# Fitting a minibinder to a helix-turn-helix regulator

The starting design is an 86-residue minibinder that sits edge to edge with a strand of its target, a helix-turn-helix transcriptional regulator from Actinomycetes.

Target: MAEVRGHQLAEARKRRGMTQAQVAEIMGVSPGRVSQIENGRVTDVGTEVLTRYVEALGGKLKIVANFGDEWLVVA

Starting design: SLEEALEEFKRKVREAGPNFGLGTTITVSYDDAEELIFAQLDWLEEEGLLDEPGSVNVIIDRTEYILFFKRDESGRVIVLVVELPQ

Predicted complex (target, then binder):
Amino acid sequence: MAEVRGHQLAEARKRRGMTQAQVAEIMGVSPGRVSQIENGRVTDVGTEVLTRYVEALGGKLKIVANFGDEWLVVA
Amino acid sequence: SLEEALEEFKRKVREAGPNFGLGTTITVSYDDAEELIFAQLDWLEEEGLLDEPGSVNVIIDRTEYILFFKRDESGRVIVLVVELPQ
């Protein structure tokens, strides 16, 4: 598998004592959608969707990119 | 100090060896997590450890960071930084 998968997200959710259904309710999506996020490629999840998932766990998402001599927050 | 925290991180990455990038969890202590994370990313990039898609979990004091990384088509490293307070 050459892609970054979201199982670390599932482990983080479990460490915080949350079910997929609880996360889905906060996000306003089905539990199946939460499962897709956790079992799919993280990089294929839209930034807005991933942000909402992370916020449902009580966290924050930042995206940083390398521009040669510095790292920039791009979202 | 930043240098001490970064050296602790480097040591633990070397201990993980070929398992780095598979979601290894590394715990370090430092009071400015953002500063440390950028220093960690700088070093990881210099070492070529961000060349393959992967992830690492870094716990800095009481905050968990999940770093998902890959290179885009132009060769630029993109990192998704998931910050989860404990």

The binder's strand 4 pairs with that strand through backbone hydrogen bonds to target Lys60, Lys62, Val64 and Asn66. Helix 2 gathers around target Trp71 and forms a salt bridge from Glu34 to target Lys62. On strand 3, Phe68 lies against target Val4, Gln8, Leu9 and Val42.

Nothing here is measured in a laboratory: every structure and outcome is a computer prediction. Each variant is compared with the baseline, the best design so far. Target residues are labelled as such, and all others belong to the binder.

## The face of the binder's sheet

Q: What do the replacements D42S and K70V do to the starting design?

A: Together they are predicted to stabilize the complex, and they enter the baseline. Ser42 on helix 2 keeps the aspartate's hydrogen bond to target Trp71, while Val70 on strand 3 meets target Thr43 as the lysine does. Loop residue Pro53 gains contact with target Ala2, Glu3 and Val4, though Ser55 loses its hydrogen bond to target Gln8. Shedding charges may make burial easier, but neither replacement is tested alone.

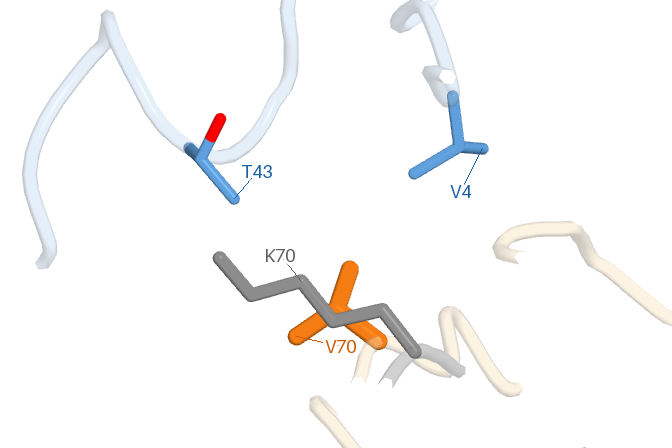
K70V beside target Val4 and Thr43, with the old side chain gray, the new one orange and the target's residues blue. Here and below, any dashes link polar atoms that lie close in one sampled model; the discussion ignores those that don't recur across predictions.

Q: How do S55V and V81I fare?

A: The pair is predicted to be helpful and is carried forward. On strand 2, Ser55 only grazes target Val4 and Gln8, whereas Val55 rests against both. Ile81 keeps the valine's contacts with target Lys62 and also reaches target Val64. Both add nonpolar contact, a plausible source of the gain.

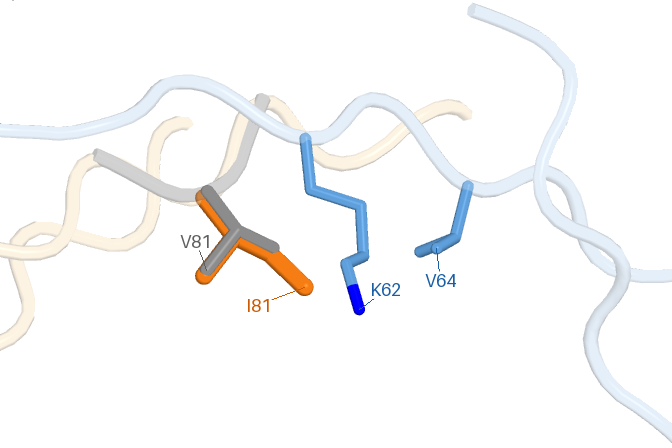
V81I with target Lys62 and Val64.

Q: What follows from R62D with L80I?

A: The variant is predicted to be harmless but no better, so the baseline stands. Loop position 62 has no lasting target contact with either charge. On strand 4, Ile80 adds target Leu61 to the leucine's contact with target Ile63, without evident benefit.

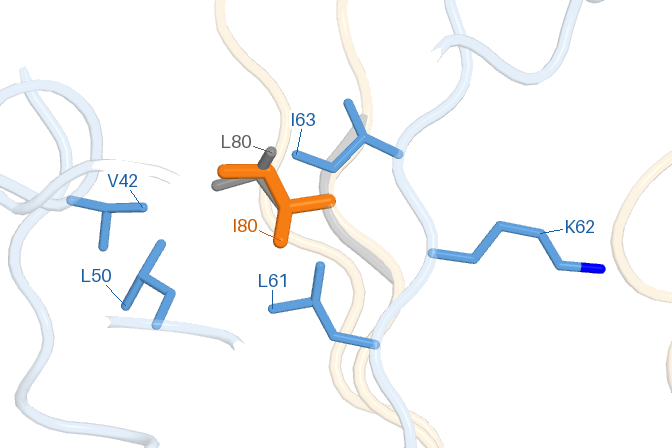
L80I among target Leu50, Leu61 and Ile63.

Q: What about I66R and P85V?

A: They are predicted to destabilize the complex greatly and are dropped. Ile66 on strand 3 leans on target Gln8. Arg66 hydrogen-bonds to that residue, touches target Ala12 and forms a salt bridge with target Glu11, but also approaches the positive charge of target Arg15. Val85 keeps the proline's backbone hydrogen bond to target Arg16. Repulsion, along with contacts lost by Val55, Phe68 and Leu84, may outweigh the new bonds.

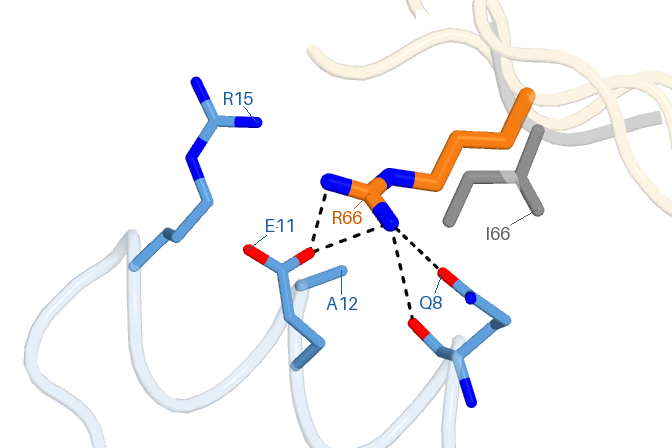
I66R with target Gln8, Glu11, Ala12 and Arg15.

## Helix 2 and the paired strand

Q: How does the complex respond to L41Q, F69S and V79R?

A: This combination is predicted to be very harmful. Leu41 on helix 2 lies against target Trp71, a contact Gln41 gives up. Arg79 retains the backbone bond to target Val64 but loses the valine's packing there, and Ser42 no longer bonds to target Trp71. Position 69 hardly meets the target either way. Polar side chains probably suit this nonpolar patch poorly, although F69S could also disturb the binder's own fold.

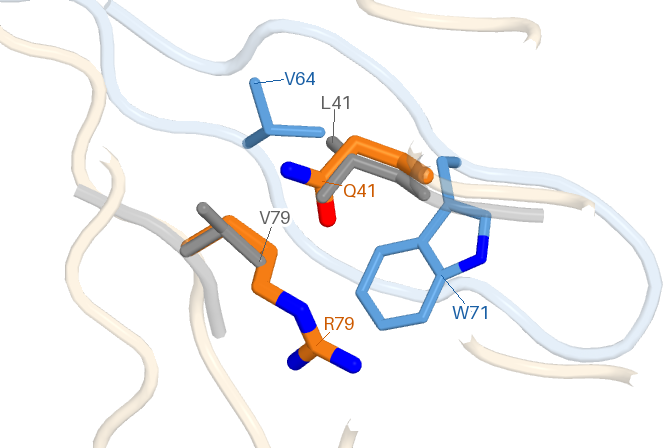
V79R and L41Q beside target Val64 and Trp71.

Q: What happens when L80I comes with D32N?

A: Predicted stability is essentially unchanged, and the baseline stays. Loop position 32 makes no steady contact as aspartate or asparagine. Ile80 touches target Leu50 and Leu61 as well as target Ile63, so a wider set of neighbors need not mean a better design.

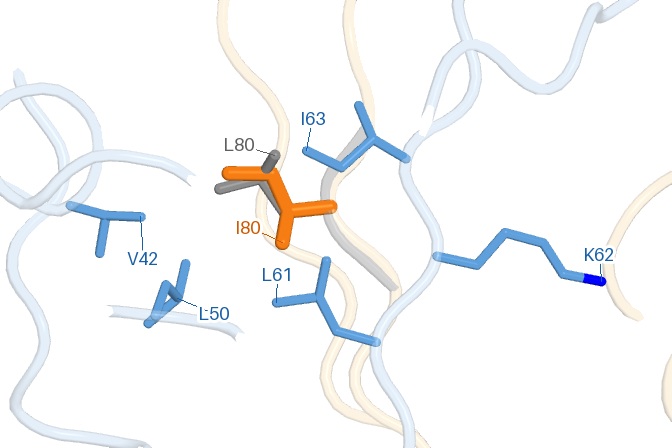
L80I with target Val42, Leu50, Leu61 and Ile63.

Q: What is the effect of L22N, F38Y and P85V?

A: The set is predicted to be neutral and is not kept. Tyr38 covers target Val64 and Trp71 as Phe38 does, suggesting that either ring serves. Loop residue Asn22 loses the leucine's faint touch on target Gln8. Val85 loses the backbone bond to target Arg16, while Leu84 gains contact there. Since P85V is tolerated here, I66R becomes the likelier cause of their earlier joint loss.

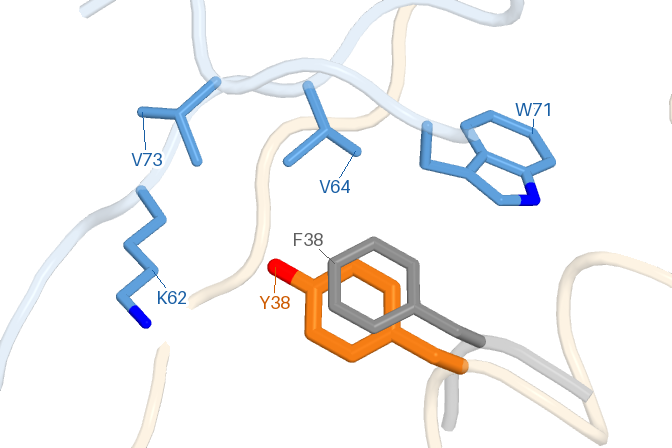
F38Y near target Lys62, Val64 and Trp71.

## The far end of strand 4

Q: Where do I81Y and L84T lead?

A: A large destabilization is predicted. Tyr81 preserves the isoleucine's contacts with target Lys62 and Val64. Leu84, however, rests on target Leu57, while the smaller, more polar Thr84 only brushes target Ala12 and Gly59. Val70 and Ile78 also lose contacts. The cost may come from the missing leucine, from accommodating the bulky tyrosine, or from both.

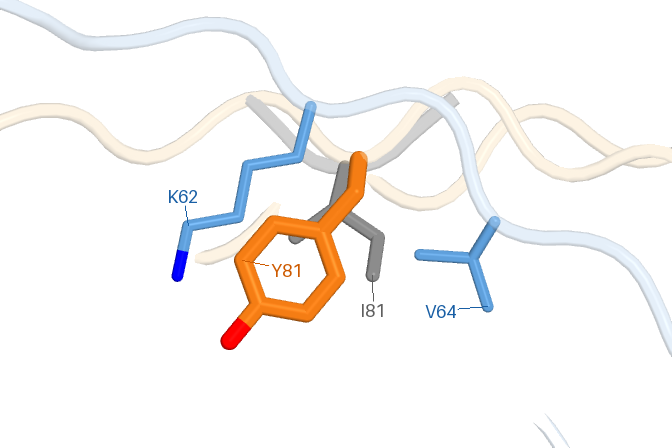
I81Y beside target Lys62 and Val64.

Q: And E34K, I66A and L84I together?

A: They are predicted to be strongly harmful. Reversing the charge at position 34 removes the salt bridge to target Lys62. Ala66 lacks the isoleucine's reach to target Gln8, and Ile84 meets target Ala12 instead of target Leu57. Each replacement gives something up, so the blame cannot be assigned to one.

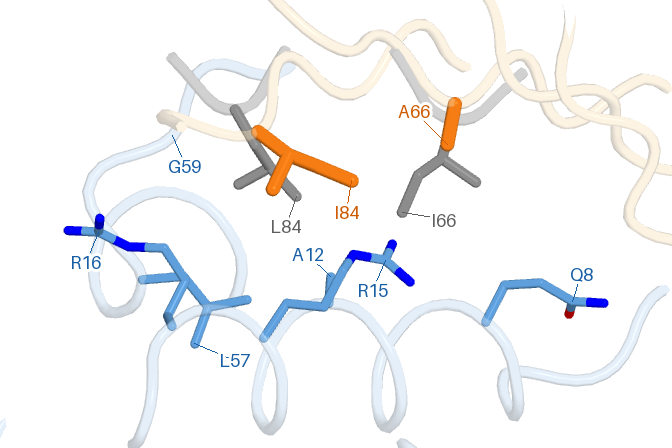
L84I and I66A with target Gln8, Ala12 and Leu57.

Q: What do F69W and L84F bring?

A: They are predicted to be harmless, with no gain to carry forward. Trp69 on strand 3, like the phenylalanine, only skims target Val4. Phe84 keeps target Leu57 and adds target Ala12, Arg16 and Gly59, while Leu80 loses target Ile63. Set beside threonine and isoleucine, this hints that position 84 needs to reach target Leu57.

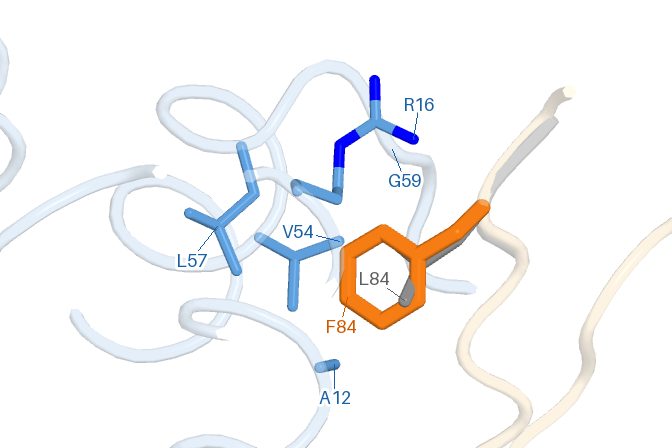
L84F among target Ala12, Arg16, Leu57 and Gly59.

## Strand 3 and its neighbors

Q: How does F68E do alongside L80I?

A: The variant is predicted to destabilize the complex. Glu68 forms a salt bridge with target Arg5 but abandons the ring's contacts with target Val4, Gln8, Leu9 and Val42. Ile80 touches target Leu61 in place of target Ile63, and Pro53 loses its contacts. Because L80I is tolerated in other variants, removing the ring from this largely hydrophobic site is the likelier cause.

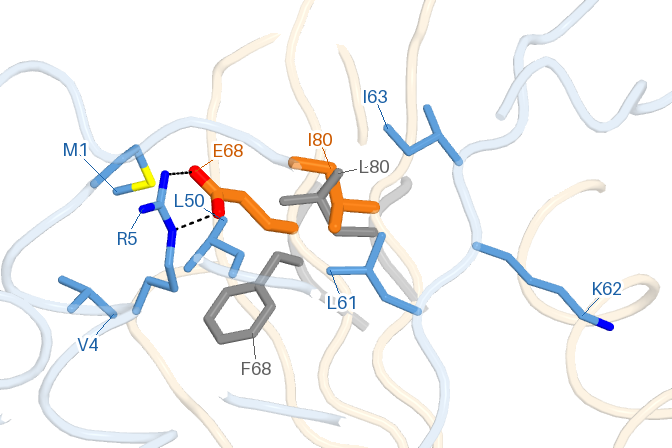
F68E and L80I with target Val4, Arg5, Leu61 and Ile63.

Q: What comes of V70E with I81V?

A: The prediction is a sharply destabilized complex. Glu70 stays against target Thr43, adding a hydrogen bond to it and salt bridges to target Arg5 and Arg41. Meanwhile the shorter Val81 loses target Val64, Glu34 loses its bridge to target Lys62, and Pro53 loses target Ala2 and Glu3. The new polar bonds apparently cannot repay these losses.

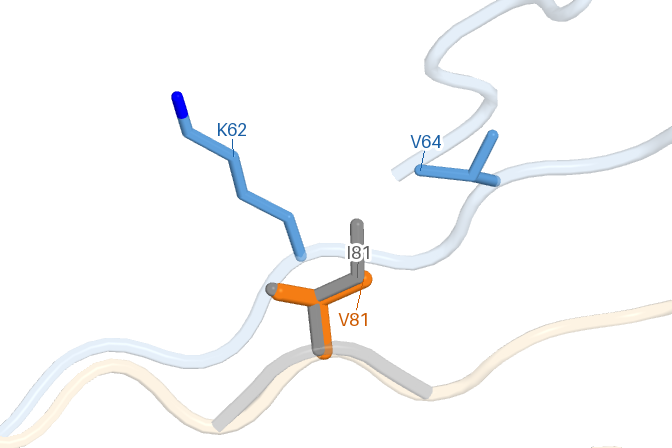
I81V next to target Lys62 and Val64.

Q: What changes with E64V and L80I?

A: The pair is predicted to leave stability about the same, and the baseline holds. Val64 gives up the glutamate's salt bridge to target Arg15, while Ile80 again adds target Leu50 and Leu61. Either that bridge contributes little or the added packing offsets its loss.

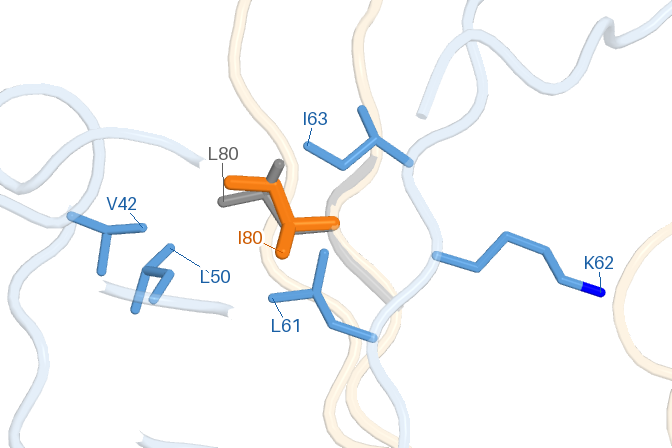
L80I beside target Leu50, Leu61 and Ile63.

## Around the target's tryptophan

Q: How do F38V, S42F and G54V turn out?

A: They are predicted to do great harm. Val38 loses the ring's contacts with target Val64 and Trp71. Phe42 spreads over target Asp69, Glu70 and Trp71 but cannot supply the serine's hydrogen bond. Position 54 on strand 2 remains at the fringe of target Val4. A ring at position 42 seemingly fails to make up for what is removed, though replacing Gly54 might also strain the backbone.

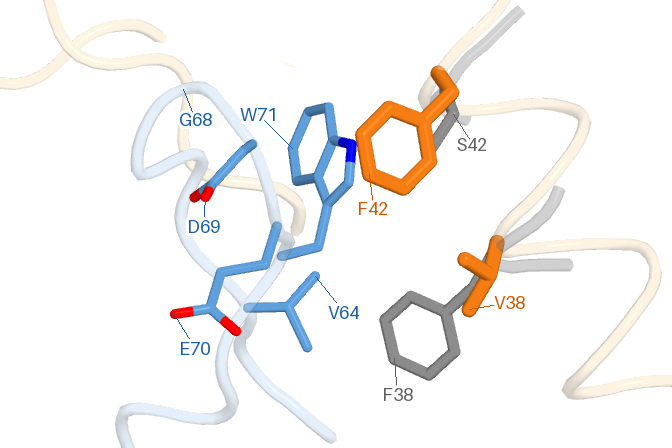
S42F and F38V with target Val64, Asp69, Glu70 and Trp71.

Q: What about Q40A, V77A and P85Q?

A: This variant is predicted to stabilize the complex and becomes the baseline. Position 40 on helix 2 has no steady target contact before or after. Ala77 keeps the valine's backbone bond to target Asn66 and its contact with target Trp71, and Gln85 keeps the backbone bond to target Arg16. Leu84 gains target Arg16, while Val79 loses its packing against target Val64. These small shifts do not explain the gain.

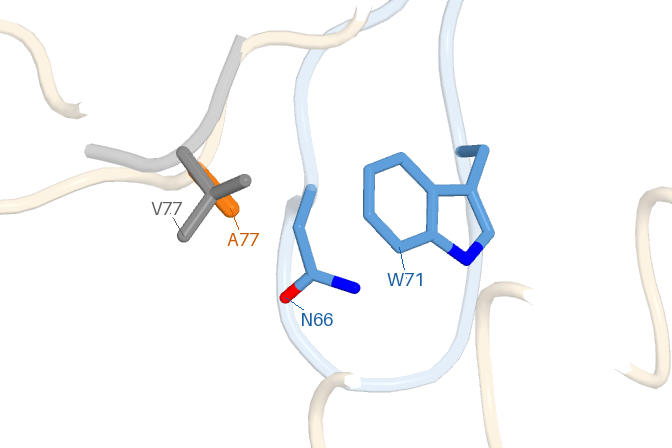
V77A beside target Asn66 and Trp71.

## Along the strand pairing

Q: What do V79Y, I81A and V82W do on strand 4?

A: They are predicted to destabilize the complex severely. Tyr79 touches target Ile63 but loses the backbone bond to target Val64, and Ala81 loses the one to target Lys62. Trp82 meets target Leu61 and Lys62 instead of the valine's partner, target Val54. Even Arg76 loses its bond to target Asn66, suggesting that these changes in size disrupt the pairing along much of its length.

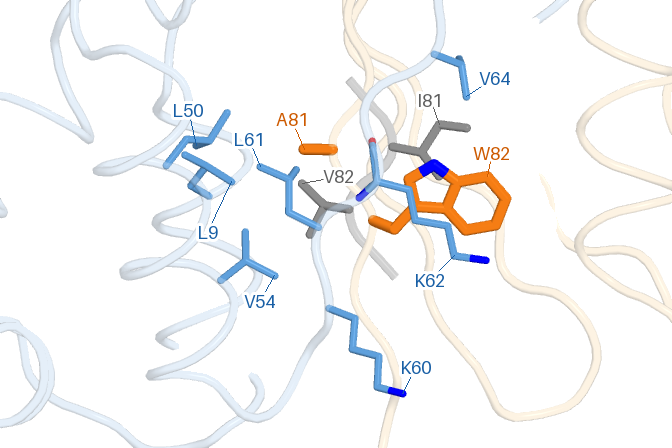
V82W and I81A with target Val54, Leu61, Lys62 and Val64.

Q: How do I81M and E83P fare?

A: They are predicted to be very harmful. In the baseline, Ile81 bonds to the backbone of target Lys62, and Glu83 makes both a backbone bond and a salt bridge with target Lys60. The variant cannot be placed reliably on the target, so its contacts are unknown. Proline lacks an amide hydrogen and often breaks strands, making it a plausible but unproven cause.

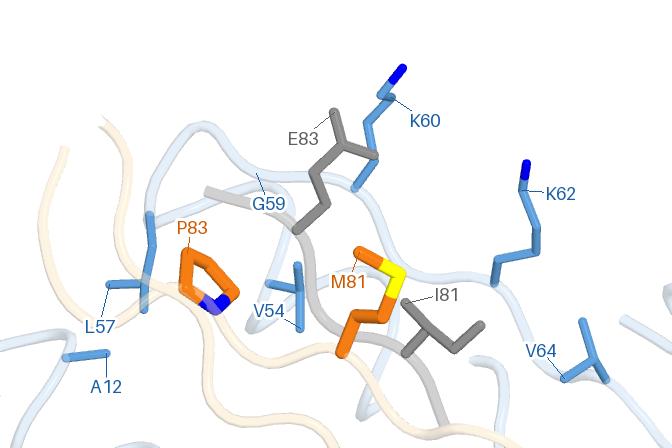
I81M and E83P laid onto the baseline's pose, near target Lys60, Lys62 and Val64.

Q: What happens with A77V and I81V?

A: Restoring these starting valines is predicted to be harmful, so the baseline stands. Val77 makes the same contacts as the alanine. Val81 keeps its backbone bond but loses target Val64, although Val79 regains packing there. This fits a preference for isoleucine at position 81, but A77V may share the cost.

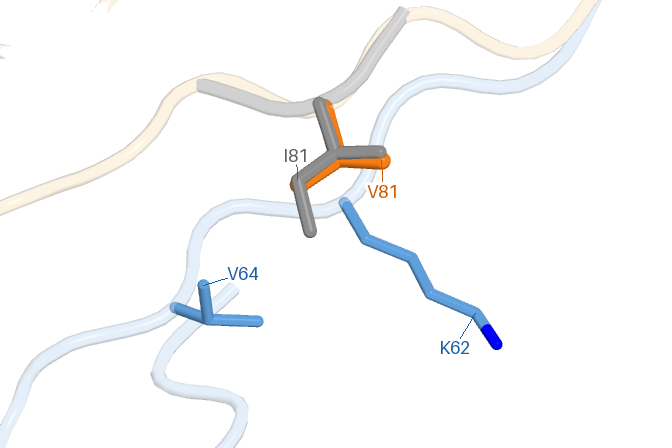
I81V with target Lys62 and Val64.

## The whole interface

The best design carries Q40A, D42S, S55V, K70V, V77A, V81I and P85Q. It is predicted to form a far more stable complex than the starting design, with a confidently modelled interface.

Final design: SLEEALEEFKRKVREAGPNFGLGTTITVSYDDAEELIFAALSWLEEEGLLDEPGVVNVIIDRTEYILFFVRDESGRAIVLIVELQQ

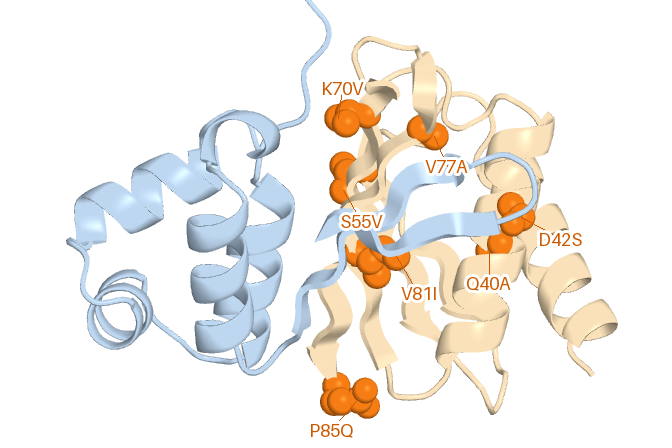
The final complex, with the target pale blue, the binder pale orange and side chains that differ from the start as orange spheres.

The predictions favor a binder whose positions 77, 79, 81 and 83 pair with the backbone of target Asn66, Val64, Lys62 and Lys60. Alanine, valine, isoleucine and glutamate fill these places in the best design. Nearby, position 80 accepts leucine or isoleucine, Val82 meets target Val54, and position 84 appears to want leucine or phenylalanine against target Leu57.

Around target Trp71, they favor an aromatic ring at 38, leucine at 41 and a small hydrogen-bonding residue at 42, with Glu34 facing target Lys62. On strands 2 and 3, they favor nonpolar side chains at 55, 66 and 70, together with Phe68. All these preferences are inferred from replacements made in groups.

The predictions argue against proline within the paired stretch, several large size changes along it at once, and a positive charge near target Arg15. They also discourage trading nonpolar contacts for salt bridges: the variants that introduce such bridges at 66, 68 or 70 are all predicted to destabilize the complex.